Changes to a minibinder against LptA

The target was the lipopolysaccharide export system protein LptA from unclassified Gammaproteobacteria.

Target sequence: MTRFVRALIWGLFAIAFPSTGANAPSPSPLPINIQADSATVSETLGKSEYFGNVVISQGDLKITAEQVTLLSDKKSLTSITALGESGEPARFERSASSARPGIIAEAKTIEYQVPLETLMLLGDALLQQGEDRYQGSRLSYNLQQGLFKVENDGTSADRINLIINPKP

Starting binder sequence: DDLTLTIKNPASVQIFVNFFNQMQFITETFDREEKIIIFRQKIKQFKEAAEELEKDPEASEDLKAIAKFFYRLYKRLLKEVEN

The predicted pose of the binder on its target:
Amino acid sequence: MTRFVRALIWGLFAIAFPSTGANAPSPSPLPINIQADSATVSETLGKSEYFGNVVISQGDLKITAEQVTLLSDKKSLTSITALGESGEPARFERSASSARPGIIAEAKTIEYQVPLETLMLLGDALLQQGEDRYQGSRLSYNLQQGLFKVENDGTSADRINLIINPKP
Amino acid sequence: DDLTLTIKNPASVQIFVNFFNQMQFITETFDREEKIIIFRQKIKQFKEAAEELEKDPEASEDLKAIAKFFYRLYKRLLKEVEN
Repeated sequence: MTRFVRALIWGLFAIAFPSTGANAPSPSPLPINIQADSATVSETLGKSEYFGNVVISQGDLKITAEQVTLLSDKKSLTSITALGESGEPARFERSASSARPGIIAEAKTIEYQVPLETLMLLGDALLQQGEDRYQGSRLSYNLQQGLFKVENDGTSADRINLIINPKP
Repeated sequence: DDLTLTIKNPASVQIFVNFFNQMQFITETFDREEKIIIFRQKIKQFKEAAEELEKDPEASEDLKAIAKFFYRLYKRLLKEVEN
């Protein structure tokens, strides 16, 4: 790669902002970091797919999986679907903060609905919140309000602890 | 007009993600008038990058595709903001 072409590529990372200060910038979204072996993107469908040893992080959230699909509308992320593989489940983590406890979740499939802040854990689901631990074939958890009702595959639901955290 | 992209190596995924974050920042941070100015700058930059990459026999196919994708994406974004 020639020095001129390298300079053009690196120069594309620079953003020339208006210097007037006429408008204070709105709070920016936290950047998303994605590691993957390959990707496909369709702006028309608002869909991107990442394959192979996928690691996604944004703020205090981290997702790892074999495959992740991101869906967006009008330039806003609406859902994240993470698929594990045999022996390596999809994993979702939220770091603990002073305002709310940390979460670790694993399942064959994890679906996160971004505007609702709701996790769906599908298949051999495990959710750990602090020292509390929940297991089932399907778990639903709201990150804002705490653990939501969990349904097993028509078997005994009396083995599922429902913890409704008071609003912080 | 289909705006699609396939990326086949990890380094190029990182380059794509960096440009995507930059585009998201612009879109969500600036008002209409500022976005028009910035989008025109980005269109020129990605057009020139795509043209120079086509001349470079050592340039990766992923980099060529990424430059063309963002050129077309910023053109679409400009058209939407101006309307």

All structures and outcomes here were computed, and none was measured.

The first candidate changed the binder's Q to W at position 24, K to V at 42 and E to A at 52, and appeared in the model to impair binding. W24 gained packing against target P29, S76 and L77. But V42, though it touched target F13, lost the lysine's hydrogen bond to the backbone of target L12, and A52 let go of target F4. No single change could be blamed, and the starting design stayed.

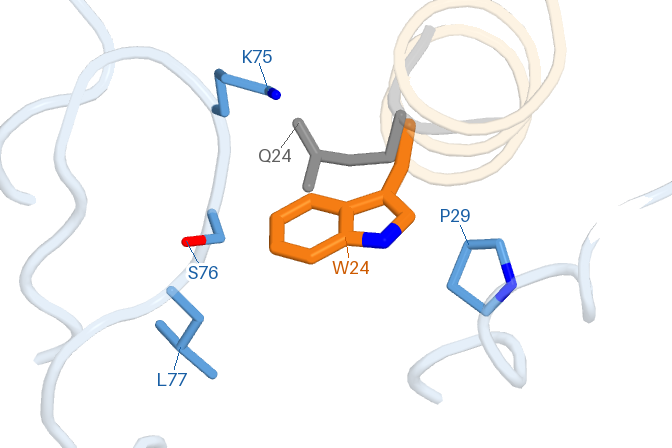
Q to W at position 24, with the old side chain gray, the new one orange and target P29, K75, S76 and L77 blue. The close-ups each come from a single predicted structure, whose polar contacts are dashed; the discussion ignores those that don't recur across predictions.

With Q to D at position 14, E to L at 34 and L to E at 77, the starting design was predicted to be matched. L34 picked up target P18, while D14 made no lasting contact. E77 formed a salt bridge with target K75 but sat near target E43, so attraction and repulsion may have cancelled. None was kept.

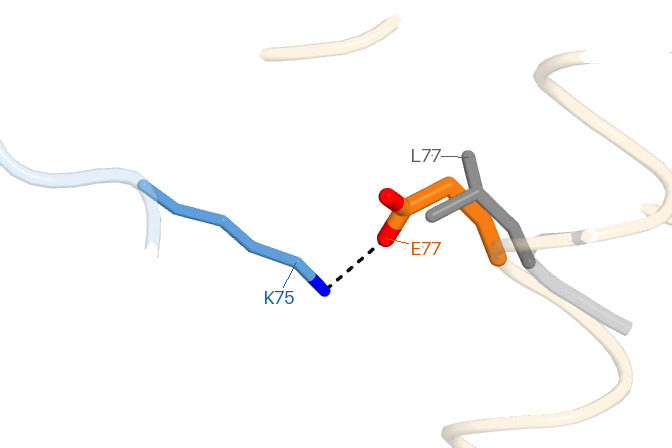
L to E at position 77, with target K75.

T to R at position 27 was evaluated next, and the prediction was favorable. The threonine, in the first helix, had no stable contact, whereas the longer arginine could donate a hydrogen bond to the backbone of target K74. That reach plausibly explained the gain, along with new contacts elsewhere, such as binder F25 on target I15. This became the best design so far.

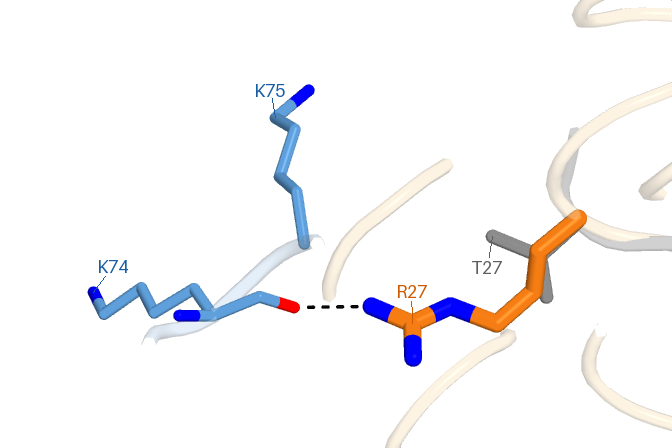
T to R at position 27, with target K74 and K75.

The model estimated that F to A at position 19, T to N at 29 and R to K at 76 left binding about the same. A19 lost target L12 but kept F13, N29 still lay on target P25, and K76 preserved the salt bridge to target E43. Binder A49 now met target L12, perhaps compensating for the missing ring. The changes were dropped.

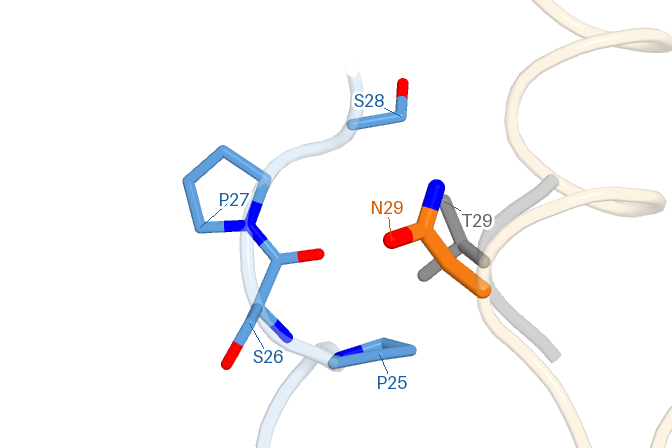
T to N at position 29, with target P25, S26, P27 and S28.

Modeling E to Q at position 48 suggested no real effect on binding. The glutamine settled against target L8, which the glutamate had only grazed. A neutral side chain should suit a leucine neighbor, but the benefit was too little to keep.

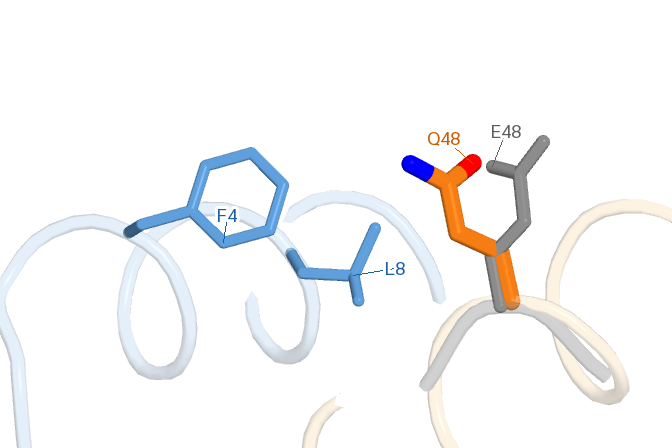
E to Q at position 48, with target F4 and L8.

A candidate with Q to R at position 14, E to R at 34 and E to D at 52 was expected to match the best design so far. Neither arginine held the target, giving up hydrogen bonds to its I34 and T20 and packing on its P18. The shorter D52 moved from target F4 and L8 to R3, and the binder shifted in its site. The contacts did not explain why these losses were tolerated, and nothing was kept.

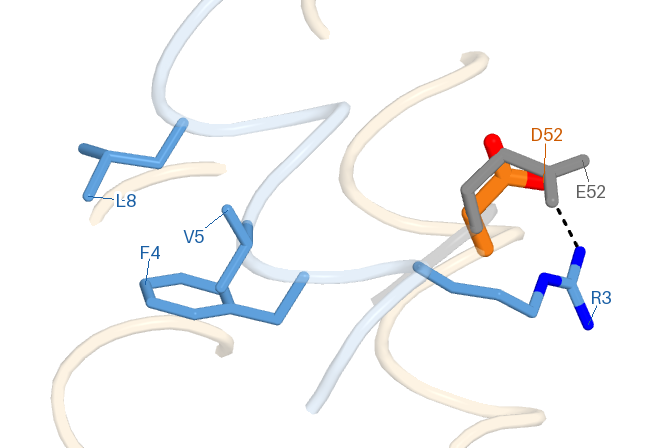
E to D at position 52, with target R3, F4, V5 and L8.

For F to N at position 69, the computed verdict was unfavorable. The ring, in the third helix, had rested on target V41, and the small polar asparagine found no partner. Binder L3 also lost its backbone hydrogen bond to target E43, suggesting that this hydrophobic contact helped steady the neighboring strand pairing. F69 stayed.

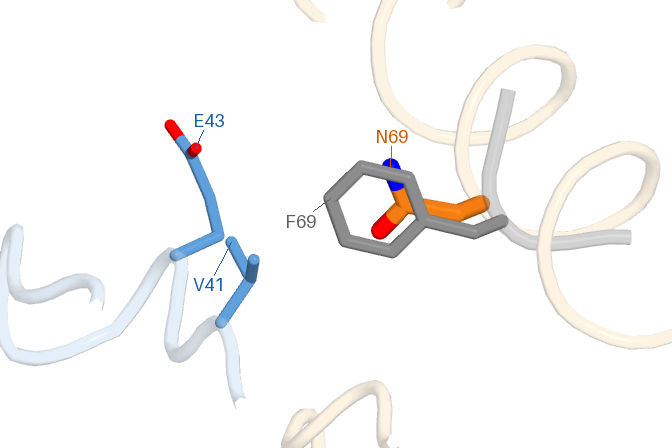
F to N at position 69, with target V41 and E43.

By the model's estimate, I to L at position 38 hardly changed binding. The leucine kept target P18 and lost I15, so the exact branching of this hydrophobic side chain seemed unimportant. The isoleucine was retained.

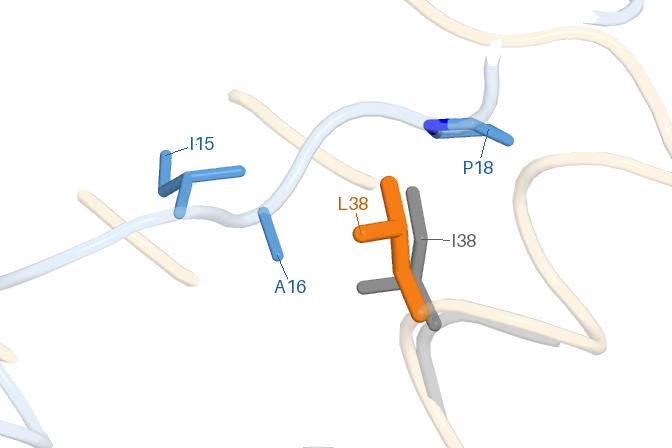
I to L at position 38, with target I15, A16 and P18.

The next candidate combined E to D at position 28, Q to L at 45 and L to G at 53, and appeared to leave predicted binding unaffected. D28 stayed on target P29, L45 moved from target L12 to W10 and G11, and G53 gave up target V5 and I9. The new leucine's packing may have offset the loss of the old one's. These changes were set aside.

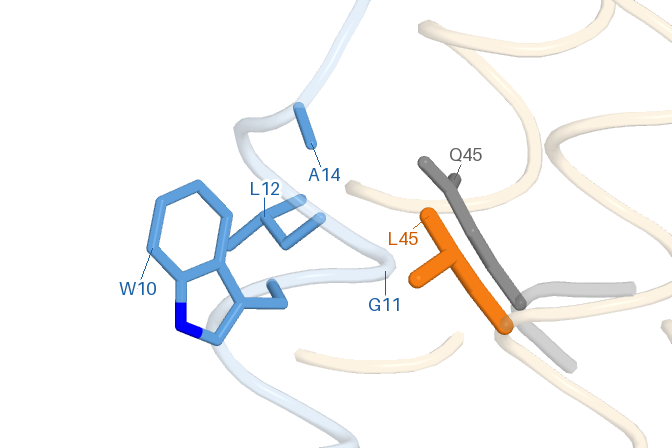
Q to L at position 45, with target W10, G11, L12 and A14.

With D to N at position 2, T to E at 4 and F to Y at 16, the best design so far was predicted to be outperformed. The contacts offered no clear reason. N2 lost the aspartate's hydrogen bonds to target S42 and T44, while E4 and Y16 lay against target S42 and V41 just as their predecessors had. All three were carried forward, with no way to divide the credit.

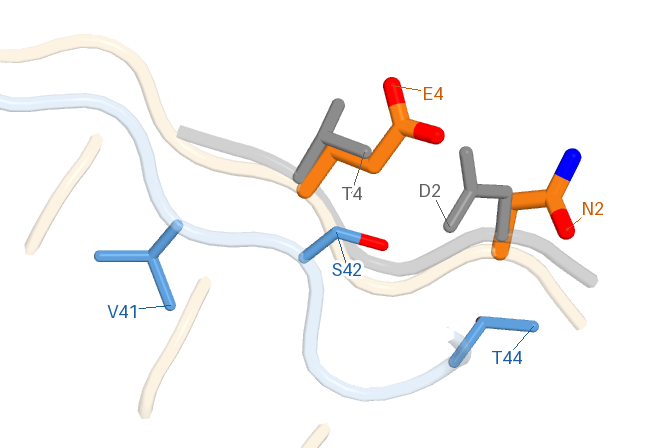
T to E at position 4 and D to N at position 2, with target V41, S42 and T44.

The prediction for E to N at position 28 was neutral. Both side chains rested on target P29, a contact that apparently needed neither charge nor length. E28 remained.

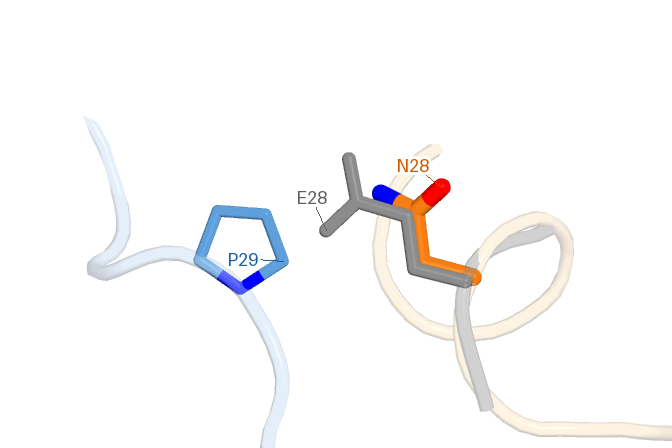
E to N at position 28, with target P29.

The model estimated that T to N at position 29, now on its own, made little difference to binding. The threonine had only brushed target P25, S26 and P29, and the asparagine packed against target S28. Either small polar residue seemed to suit this loop, and T29 stayed.

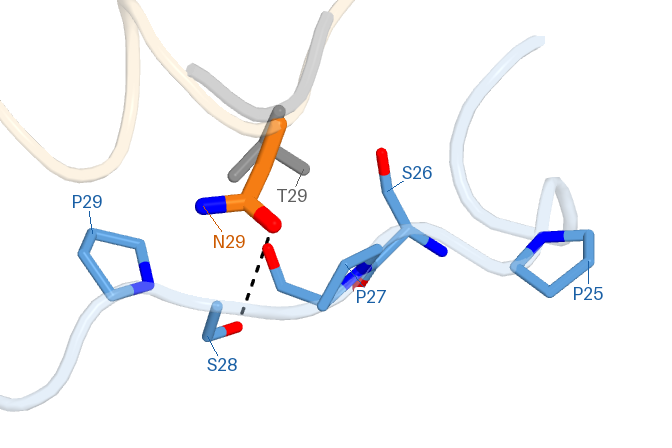
T to N at position 29, with target P25, S26, P27, S28 and P29.

R to K at position 76, also modeled alone, appeared to leave binding as it was. The lysine made a salt bridge with target E43, which the arginine now scarcely reached, but the backbone of binder L3 lost a hydrogen bond to target T44. This may have been an even trade, and it was not adopted.

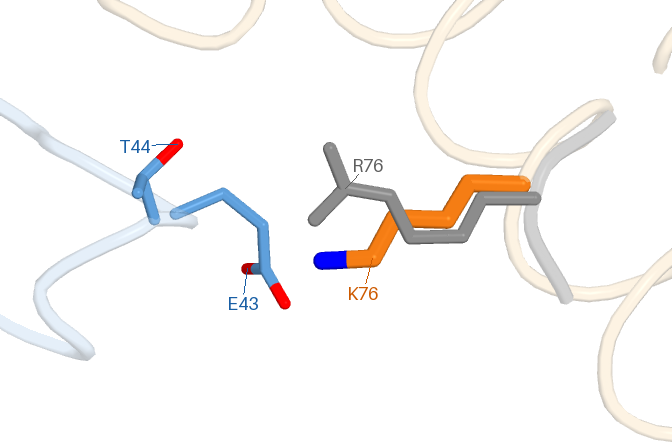
R to K at position 76, with target E43 and T44.

With F to Y at position 46, the binder was expected to perform about as well as the best design so far. Either ring covered target L12, and the hydroxyl added no evident contact. Binder D1 lost a hydrogen bond to target T44, and F46 was kept.

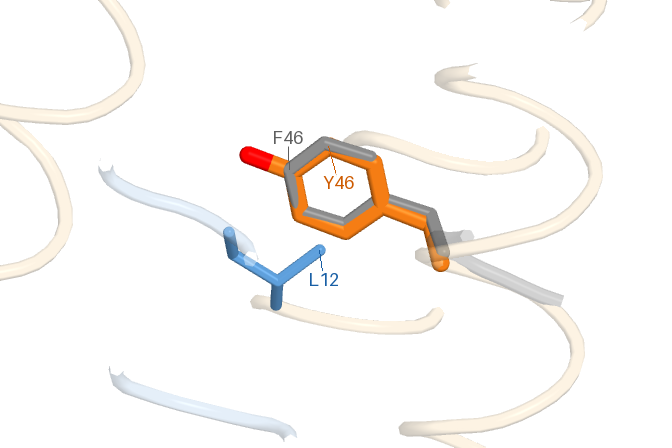
F to Y at position 46, with target L12.

F to L at position 19, F to H at 25 and K to E at 42 were evaluated together, and the computed effect was neutral. L19 withdrew from target L12 and F13, H25 lost packing on target I15 and S28, and E42 lost the hydrogen bonds to the backbone of target L12 and A14. Binder Q45 and F46 found target F4 and L8, respectively, perhaps making up the difference. The candidate was not taken further.

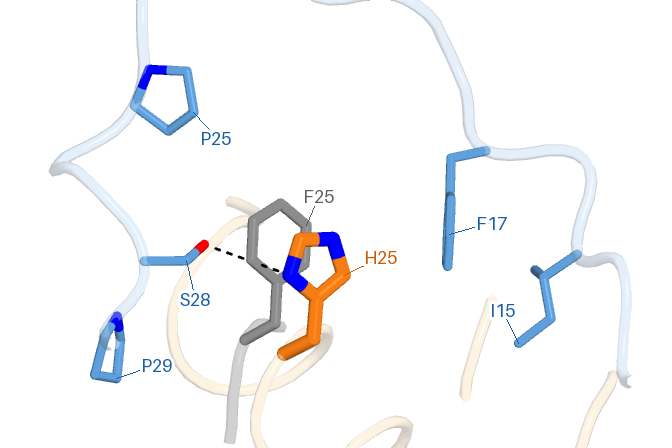
F to H at position 25, with target I15, F17, P25, S28 and P29.

The model estimated that E to N at position 34, A to M at 49 and F to Q at 69 greatly diminished binding. N34 left target P18, the bulkier M49 lost the alanine's contact with target L8, and Q69 lost target V41. Binder D1 and L3 also lost hydrogen bonds to target T44. A polar residue at 69 probably contributed, as asparagine had done alone, but the other changes may have added to the damage. All were discarded.

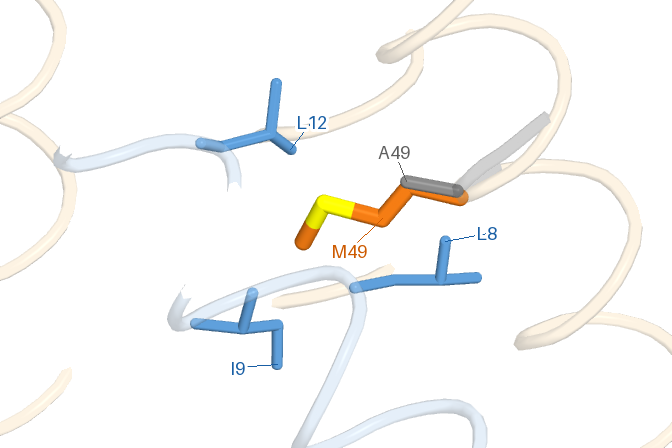
A to M at position 49, with target L8, I9 and L12.

The best design overall carried T to R at position 27, D to N at 2, T to E at 4 and F to Y at 16. It was predicted to bind far better than the start, with a confidently modeled interface.

Final binder sequence: DNLELTIKNPASVQIYVNFFNQMQFIRETFDREEKIIIFRQKIKQFKEAAEELEKDPEASEDLKAIAKFFYRLYKRLLKEVEN

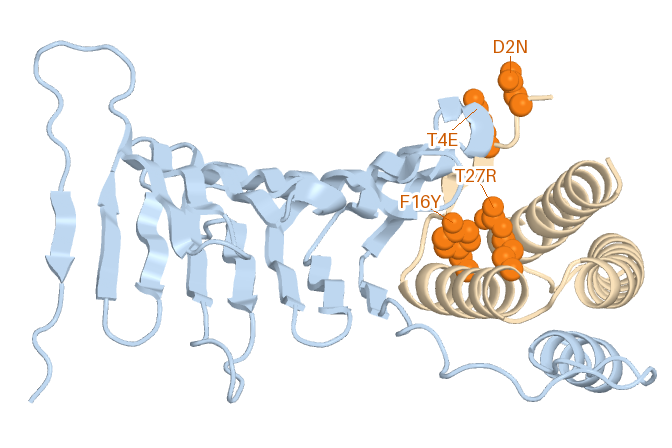
The final complex, with the target pale blue, the binder pale orange and the side chains that differ from the start as orange spheres.

The predictions favored a binder whose L3, L5 and I7 paired through their backbones with target E43, V41 and A39, with aromatic side chains at 16 and 69 covering target V41. They also favored arginine at 27, reaching the backbone of target K74. The N2, E4 and Y16 combination was supported only as a set.

The rest of the modeled interface used hydrophobic V13, V17 and F20 against target Y50, I34 and I32, and an aromatic residue at 46 against target L12. Binder N21 and Q22 supplied amides for the target backbone at I32 and L12 to A14, though these binder positions were never varied. Conservative changes at 28, 29, 38, 48 and 76 mattered little, even when they added a contact. The clearest thing to avoid was a polar amide in place of F69, while the changes at 24, 42 and 52, and those at 34 and 49, were disfavored only in particular combinations.